# Designing a minibinder against a bacterial microcompartment protein

A phenylalanine on one of the target's helices is the most distinctive residue of this site, with aliphatic side chains beside it and charged ones nearby. The target is a bacterial microcompartment domain-containing protein from Alphaproteobacteria, and the binder has 87 residues in three helices. All structures and binding changes here are a computational model's predictions, not observations.

Target sequence, possibly one domain of the protein: MNIRIINAPLPEVVDMLERRMRPEARERLREQRFDAVGVMQTTVADLFYYADIAGKASNVFTVELFGSCPQHVSTLAFFGETSAVRLAMHAIENDAKAF

Starting binder: SPSIPERYARRMESYAKELYSGYKATKKKVKNDPKRLKNIRDLYAQTAENMADAMLDEMDDEEERESGGKGREERRARRAARRARRQ

Backbone model:
């Protein structure tokens, strides 16, 4: 499982992520306050499972990012305060390690 | 061997079933929390559209490689239309 946390992302990085989002998701993102982004790759089968784990662990805004190539891998982004993003990613990592 | 469009139709159906199954299971867990329910519904709608667009882009790419460029203009127009709807 490949997880990355971007703390205090530069405006250019946020712009690049927004371009991978559908317009409705971008509108909702602008209603959020955030200073970090968690990014992970997962399968279609597990997409909602991990989104649920993250949302239960902390207050993060979750979107699927449009990829340029593979259809077998979905990319989730979790926007929130730094501590919220860390909690969400730790919850996902702990679940993946548990059994 | 199935044709290119047939292979991608089967893949789209398979992904759609998996996506809906995951959505349905998660929706059940959050059915009593209106905010989480809305978030899961929005994620499902956005993900379904993204997967369809990505599959069609991949199909167009494979058709381009296999056709030696025949039909390129129409494939490029379809891809541009999909991209415009994401903007």
């Amino acid at each position: 499982m490949n997880i990355r946390i971007i703390n205090a992302p530069l405006p250019e990085v946020v712009d690049m992520l927004e371009r991978r989002m559908r317009p409705e998701a971008r509108e909702r993102l602008r209603e959020q306050r955030f200073d970090a982004v968690g990014v992970m790759q997962t399968t279609v089968a597990d997409l909602f499972y991990y989104a649920d784990i993250a949302g239960k662990a902390s207050n993060v805004f979750t979107v699927e990012l449009f990829g340029s190539c593979p259809q077998h891998v979905s990319t989730l982004a979790f926007f929130g305060e730094t501590s919220a993003v860390r909690l969400a990613m730790h919850a996902i990592e702990n679940d993946a390690k548990a059994f | 061997s199935p044709s290119i469009p047939e292979r991608y139709a089967r893949r789209m159906e398979s992904y759609a079933k998996e996506l809906y199954s995951g959505y349905k299971a998660t929706k059940k867990k959050v059915k009593n929390d209106p905010k989480r329910l809305k978030n899961i519904r929005d994620l499902y709608a956005q993900t379904a559209e993204n997967m369809a667009d990505a599959m069609l882009d991949e199909m167009d790419d494979e058709e381009e490689r296999e056709s030696g460029g025949k039909g390129r203009e129409e494939r490029r127009a379809r891809r541009a239309a999909r991209r415009a709807r994401r903007q």

In the starting design, binder helices 1 and 2 surround that phenylalanine, F48, while helix 2 and the end of helix 3 meet target R22 and F66. Each round makes replacements in the incumbent, the best binder so far.

Round 1. T26R changes a helix 1 threonine resting on target F48 and D52, and N39E changes a helix 2 asparagine that grazes target R28. Computed binding goes down sharply, and the starting design stays. The variant has no reliable pose. Both new charges look complementary to the target, but arginine may be too long and polar for the space beside F48.

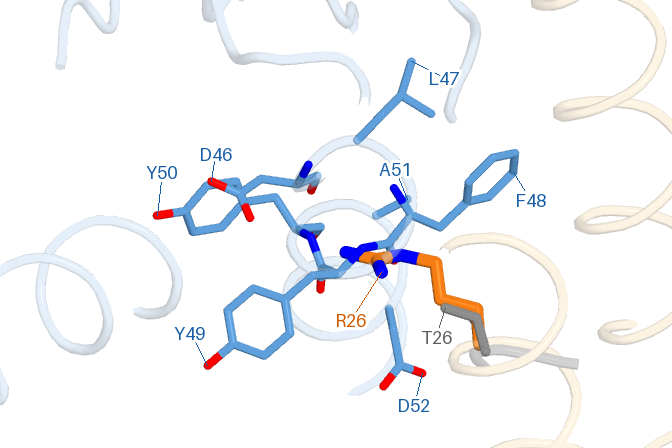
T26R near target F48 and D52, with the old side chain gray, the new one orange and target residues blue. Dashes in these pictures mark polar contacts in a single prediction; a bond that most other predictions lack is treated as absent in the text.

Round 2. Q46M, T47I and R86W make the binder more hydrophobic. Q46 lies against target R22, T47 against target L47 and E64, and R86 against target R22 and F66, with its backbone hydrogen-bonded to target R26. The set is predicted to diminish binding greatly and is dropped. No dependable complex emerges, though greasy side chains plausibly make poor neighbors for the charged R22 and E64.

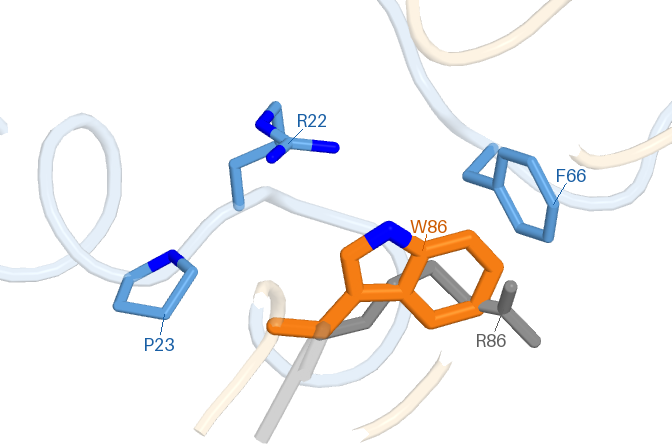
R86W beside target R22, P23 and F66.

Round 3. Y15Q replaces a helix 1 tyrosine that touches target V44 and H72 and hydrogen-bonds to the backbone of Q71. T47S removes a methyl group beside target L47 and E64. Computed binding goes up, and the pair is carried forward. Q15 keeps only the H72 contact, while S47 hydrogen-bonds to E64. Elsewhere, binder K35 bonds to target N59 and binder L43 reaches target L76. The smaller serine may let helix 2 settle more favorably, but neither replacement is tested alone.

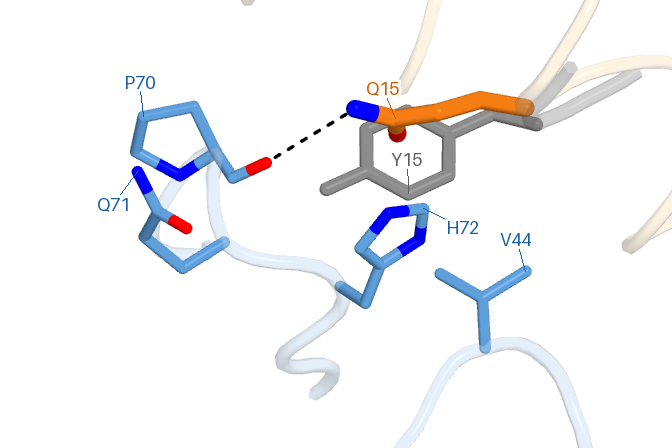
Y15Q with target V44, Q71 and H72.

Round 4. L19A shortens a helix 1 leucine lying on target V44 and F48. L43H replaces a helix 2 leucine nestled among target L47, F48, V63, E64 and L76. A steep fall in computed binding leaves the incumbent in place. The variant cannot be placed with confidence. Losing nonpolar surface at one position and adding a polar ring at the other probably disrupts the packing around F48.

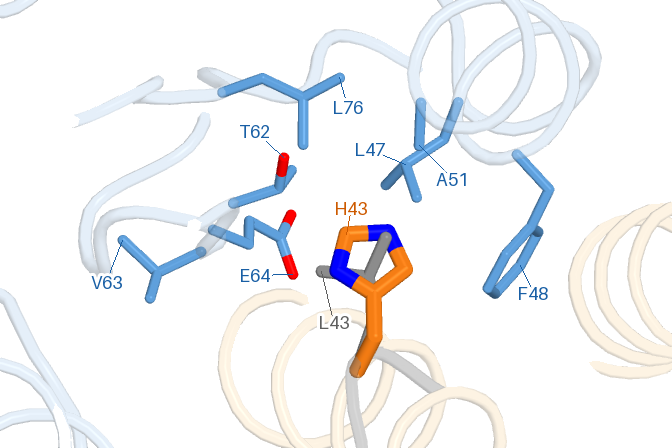
L43H among target L47, F48, V63 and L76.

Round 5. K35H replaces the lysine bonded to target N59, and Q87W replaces the terminal glutamine, whose backbone bonds to target R26. Together they are predicted to diminish binding severely, and neither is kept. W87 leans on R26, but H35 finds no lasting partner, and the backbone bonds from binder positions 86 and 87 to R26 disappear. Binder L43 and E49 also lose some packing. The new ring contact seems a poor exchange for these losses.

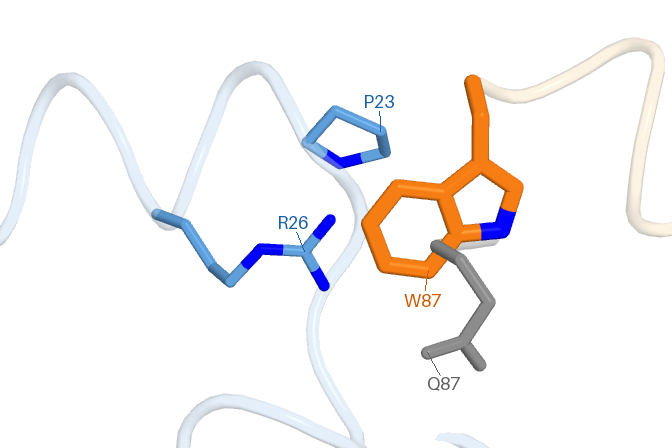
Q87W next to target P23 and R26.

Round 6. E49D shortens a helix 2 glutamate that lies along target R22 and forms a salt bridge with it. R85N changes a helix 3 arginine that only brushes target P23. Computed binding goes down, so the incumbent stands. D49 holds R22 only through a backbone hydrogen bond, N85 makes no steady contact, and binder K35 lets go of target N59. Aspartate keeps the charge but apparently lacks the reach for the bridge.

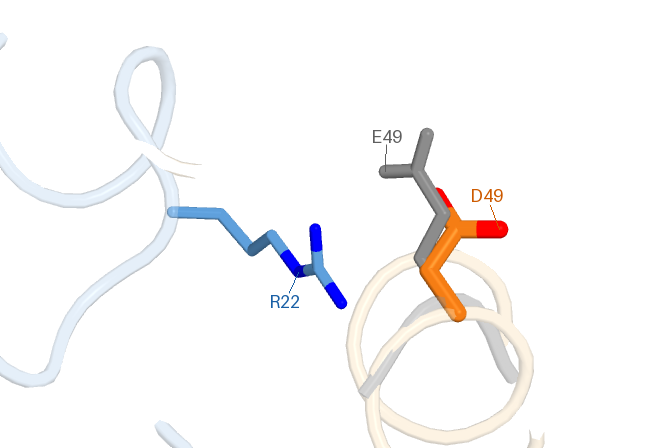
E49D beside target R22.

Round 7. D42T and E49L replace the acids that form salt bridges with target R28 and R22, respectively. R86Q replaces the arginine that meets target R22, F66 and R26. This combination is predicted to diminish binding and is set aside. T42 hydrogen-bonds to R28 and L49 still touches R22, but both bridges are gone, and Q86 retains only F66. These losses likely outweigh any relief of repulsion between binder R86 and target R22.

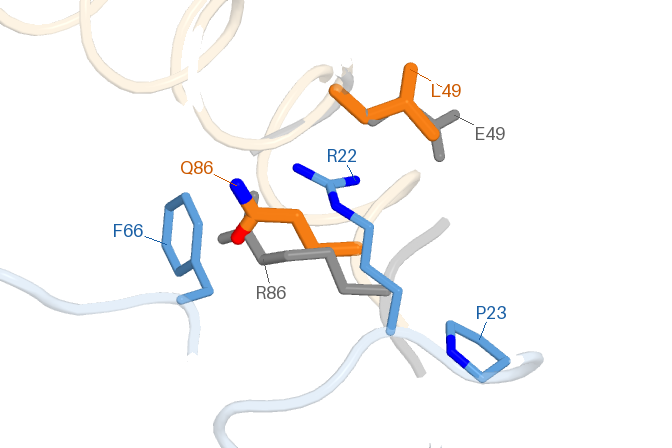
R86Q and E49L with target R22, P23 and F66.

Round 8. Q15Y restores tyrosine where glutamine touches target H72. R36S removes an arginine that lies on target K56 and bonds to the backbone of G55, and E58A changes a residue with no steady target contact. Computed binding is essentially unchanged, and the incumbent is retained. Y15 rests on target V44, S36 only skims target D52 and K56, and A58 stays out of contact. These positions appear tolerant, unless opposing effects cancel.

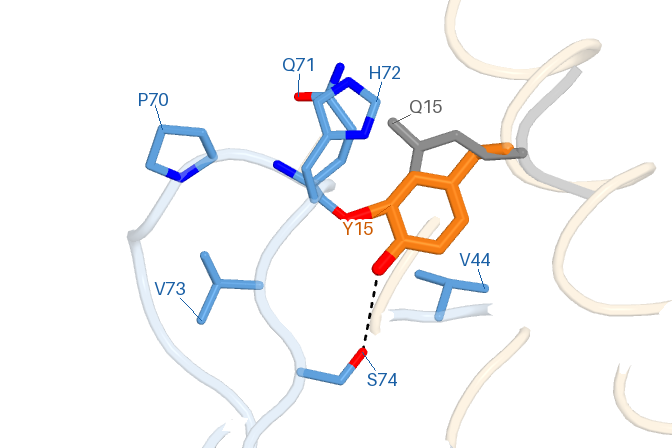
Q15Y near target V44, Q71 and H72.

Round 9. Y23F and T26V each take a hydroxyl out of helix 1, where both residues contact target F48 and T26 also meets target D52. The pair is predicted to boost binding and joins the incumbent. F23 and V26 keep the same partners, while binder R36 eases off target K56. With little change in shape, the likely benefit is a more hydrophobic surrounding for F48, though the share of each replacement is unknown.

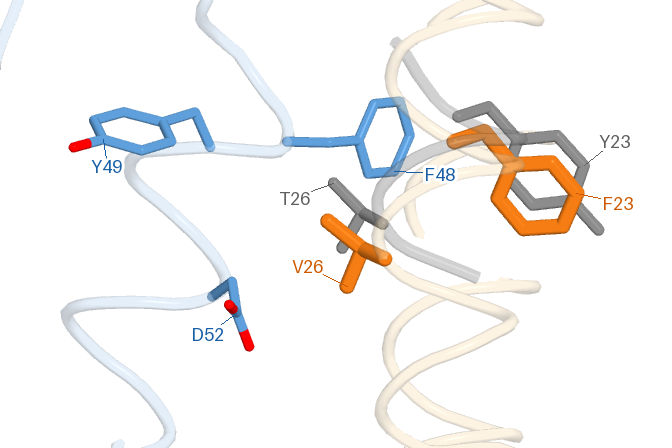
T26V and Y23F with target F48, Y49 and D52.

Round 10. G22Y and A54W put large rings at small positions, G22 at the fringe of target F48 and A54 at the fringe of target F66. Computed binding goes far down, and both are discarded. There is no trustworthy pose to inspect. The small residues may be what leaves room for the binder's helices to approach the target.

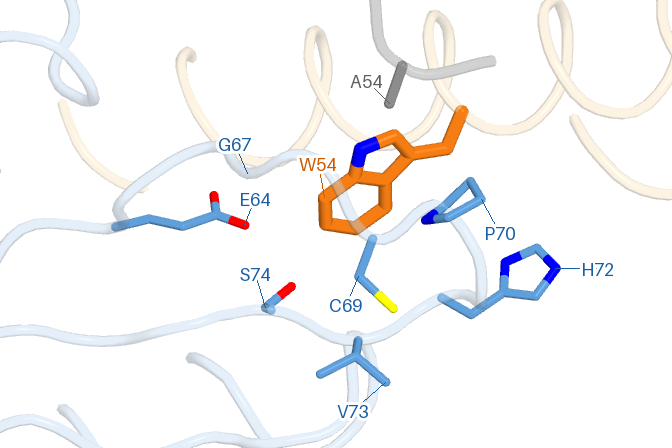
A54W near target E64, G67, P70 and H72.

Round 11. K29N replaces a lysine that bridges to target D52 while sitting near the like charge of K56. R36H replaces an arginine now in light contact with target G55 and K56, and Q87Y changes the terminal residue bonded to target R26. The three are predicted to diminish binding markedly, and the incumbent holds. With no credible pose the cause is uncertain, but asparagine cannot preserve the salt bridge, and an aromatic residue at position 87 also accompanies the drop in round 5.

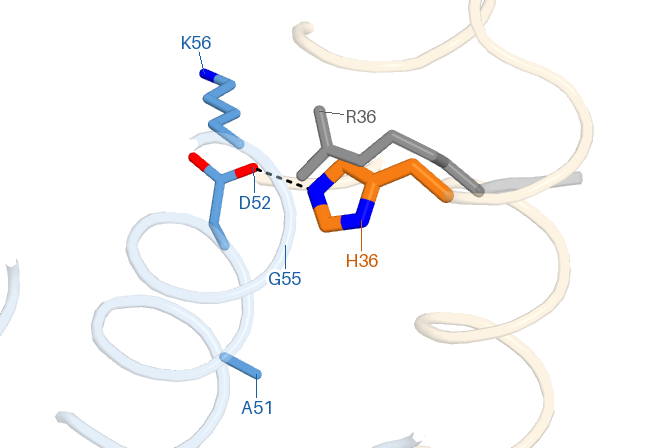
R36H beside target D52, G55 and K56.

Round 12. A16S and A48S add hydroxyls at positions in helices 1 and 2 that have no steady target contact. Q87M replaces the glutamine whose backbone bonds to target R26. Computed binding goes up, and all three are carried forward. The serines stay off the target, M87 keeps the backbone bond, and binder Q46 gains contact with target V63. A subtle shift of helix 2 is possible, but the contacts do not clearly explain the gain.

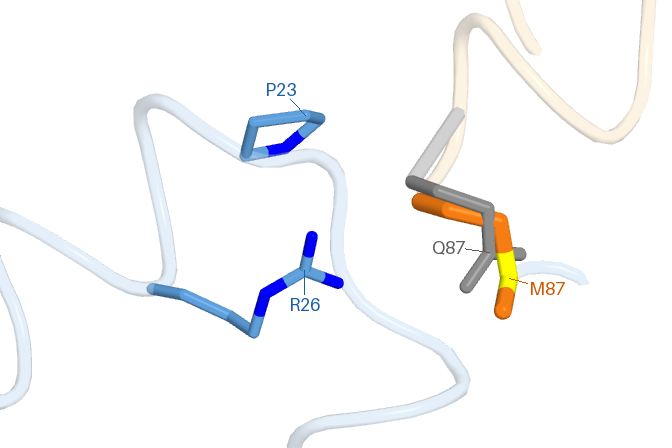
Q87M with target P23 and R26.

Round 13. Q15I changes a glutamine that now just grazes target V44, and L43Q changes the leucine set among target L47, F48, V63, E64 and L76. The variant is rejected as computed binding goes down steeply. No reliable complex is predicted. As in round 4, a polar side chain in this largely nonpolar hollow is a likely cause, though the accompanying replacement may contribute.

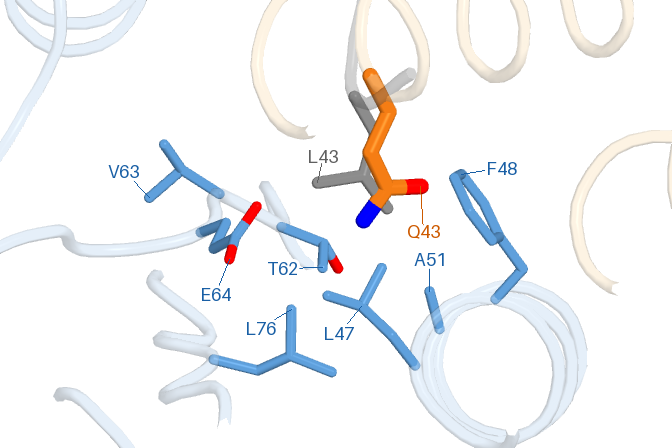
L43Q among target L47, F48, V63 and L76.

Round 14. V26T returns threonine to the position against target F48 and D52, and S47T returns it where serine bonds to target E64. V30A trims a helix 1 residue with no steady target contact. The set is predicted to diminish binding greatly and is not adopted. T26 keeps the same neighbors, A30 remains out of contact, and T47 touches target L47 and E64 without the hydrogen bond. This fits the interpretations of rounds 3 and 9, although V30A could also weaken the binder's own packing.

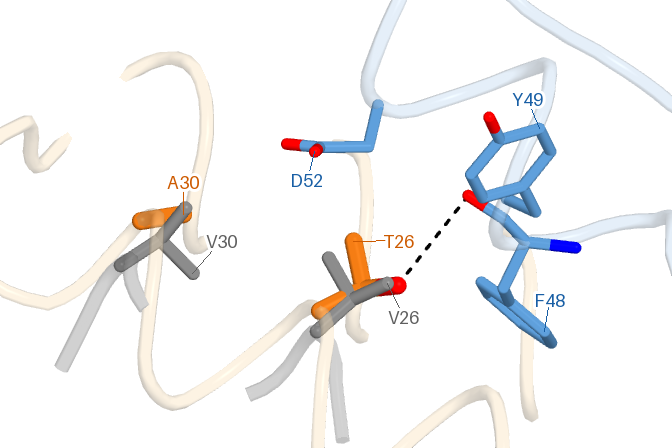
V26T and V30A with target F48, Y49 and D52.

Round 15. N39R, Q46N and D53E all lie along helix 2. N39 now hydrogen-bonds to target R28, Q46 touches target V63 and bonds to the backbone of E64, and D53 bridges to target R22 while resting on F66. Computed binding goes down heavily, leaving the incumbent as it is. The pose is unresolved. Arginine would plausibly repel R28, and the other replacements alter the reach of groups that already have partners.

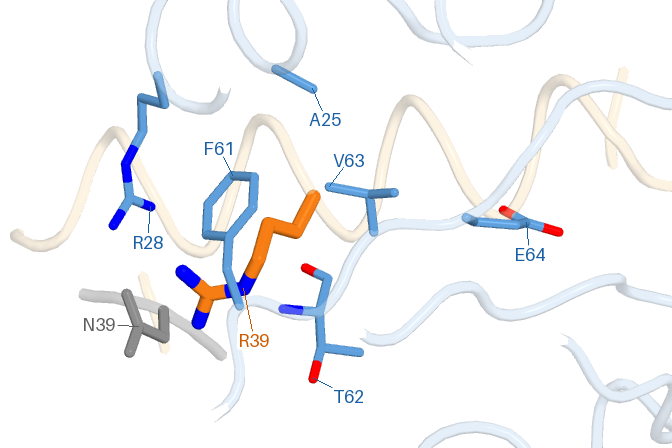
N39R near target A25, R28 and V63.

Round 16. Q46R puts a positive charge where glutamine meets target V63 and the E64 backbone. R86E reverses the charge of the residue contacting target R22, F66 and R26. These replacements are predicted to diminish binding sharply, and neither is retained. The model finds no convincing placement. Glutamate might seem a better partner for R22, but it offers less packing surface than arginine, and R46 would sit near target R22 and R28.

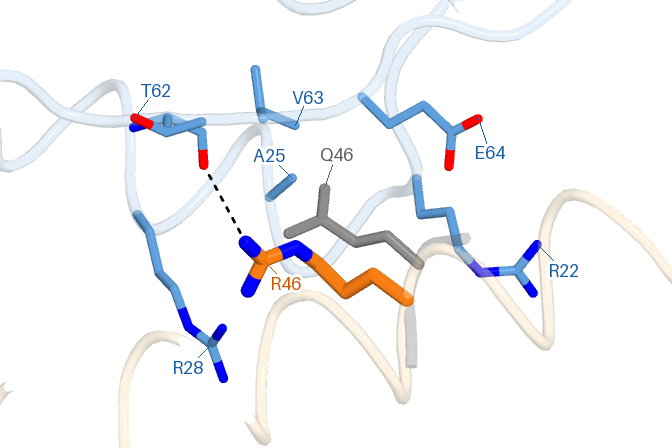
Q46R with target R22, R28, V63 and E64.

Round 17. R11M and S14E alter the early part of helix 1, where R11 brushes target H72 and S14 has no steady partner. M87Q restores glutamine at the terminus bonded to target R26. Computed binding stays about level, so the incumbent remains. Neither M11 nor E14 engages the target, and Q87 keeps the backbone bond. That bond evidently works with either side chain, which casts doubt on methionine as the source of the gain in round 12.

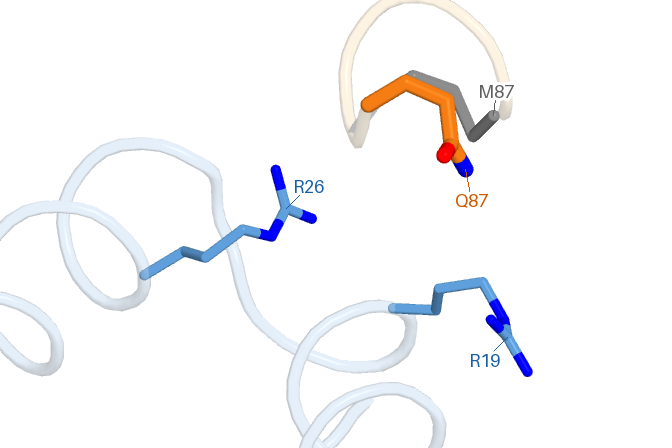
M87Q beside target R19 and R26.

Round 18. L43Q puts an amide in place of the leucine touching target L47, F48, V63, E64 and L76, and E49D shortens the glutamate bridged to target R22. Computed binding goes down by a wide margin, and the pair is dropped. No firm pose results. The variant probably combines the polar mismatch suspected in round 13 with the short reach suspected in round 6.

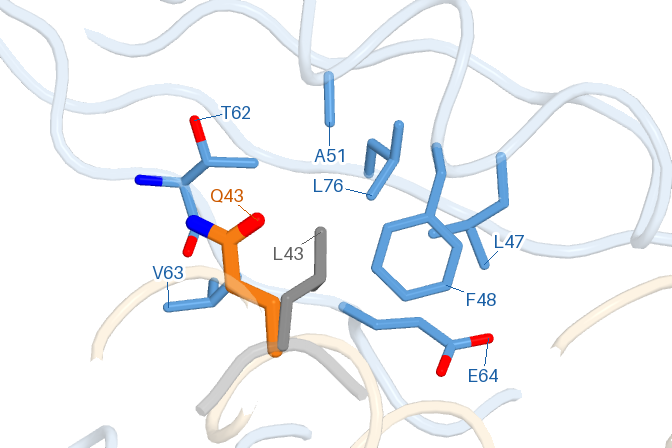
L43Q with target L47, F48, E64 and L76.

The best design is the incumbent from round 12, carrying Y15Q, A16S, Y23F, T26V, T47S, A48S and Q87M. Its computed binding is far above that of the starting design, and its interface is predicted with confidence.

Final binder: SPSIPERYARRMESQSKELYSGFKAVKKKVKNDPKRLKNIRDLYAQSSENMADAMLDEMDDEEERESGGKGREERRARRAARRARRM

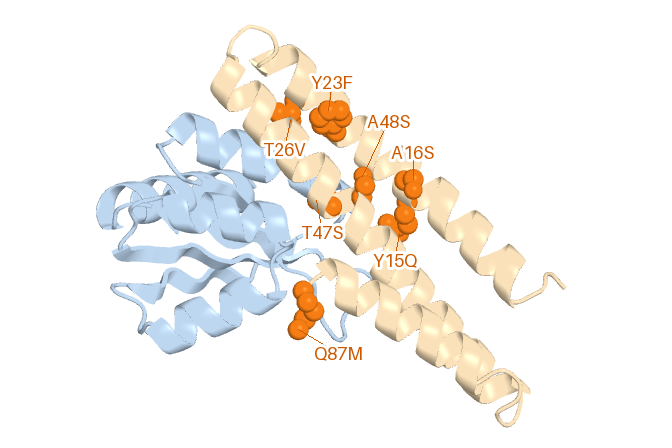
The whole final complex, with the target pale blue, the binder pale orange and side chains that differ from the start as orange spheres.

The predictions favor a close-fitting hydrophobic surface around target F48, supplied by binder L19, F23, V26, I40, L43 and Y44. Phenylalanine at 23 and valine at 26 do better as a pair than their hydroxyl-bearing counterparts. Position 43 appears to need a nonpolar side chain such as leucine, since every variant with a polar residue there fares far worse, though each also carries another replacement.

Around this core, the predictions favor polar side chains of matching charge and length. On the binder, these are serine at 47 and asparagine at 50 for target E64, glutamine at 46 for the E64 backbone, glutamate at 49 and aspartate at 53 for target R22, asparagine at 39 and aspartate at 42 for target R28, and lysine at 29 for target D52. Binder R86 adds packing against target R22 and F66, and the terminal backbone bonds to target R26. Because replacements come in groups, the cautions are inferences too: avoid large rings at binder positions 22, 54 and 87, arginine at 26, 39 and 46, and shortening or neutralizing the acids that pair with the target's arginines.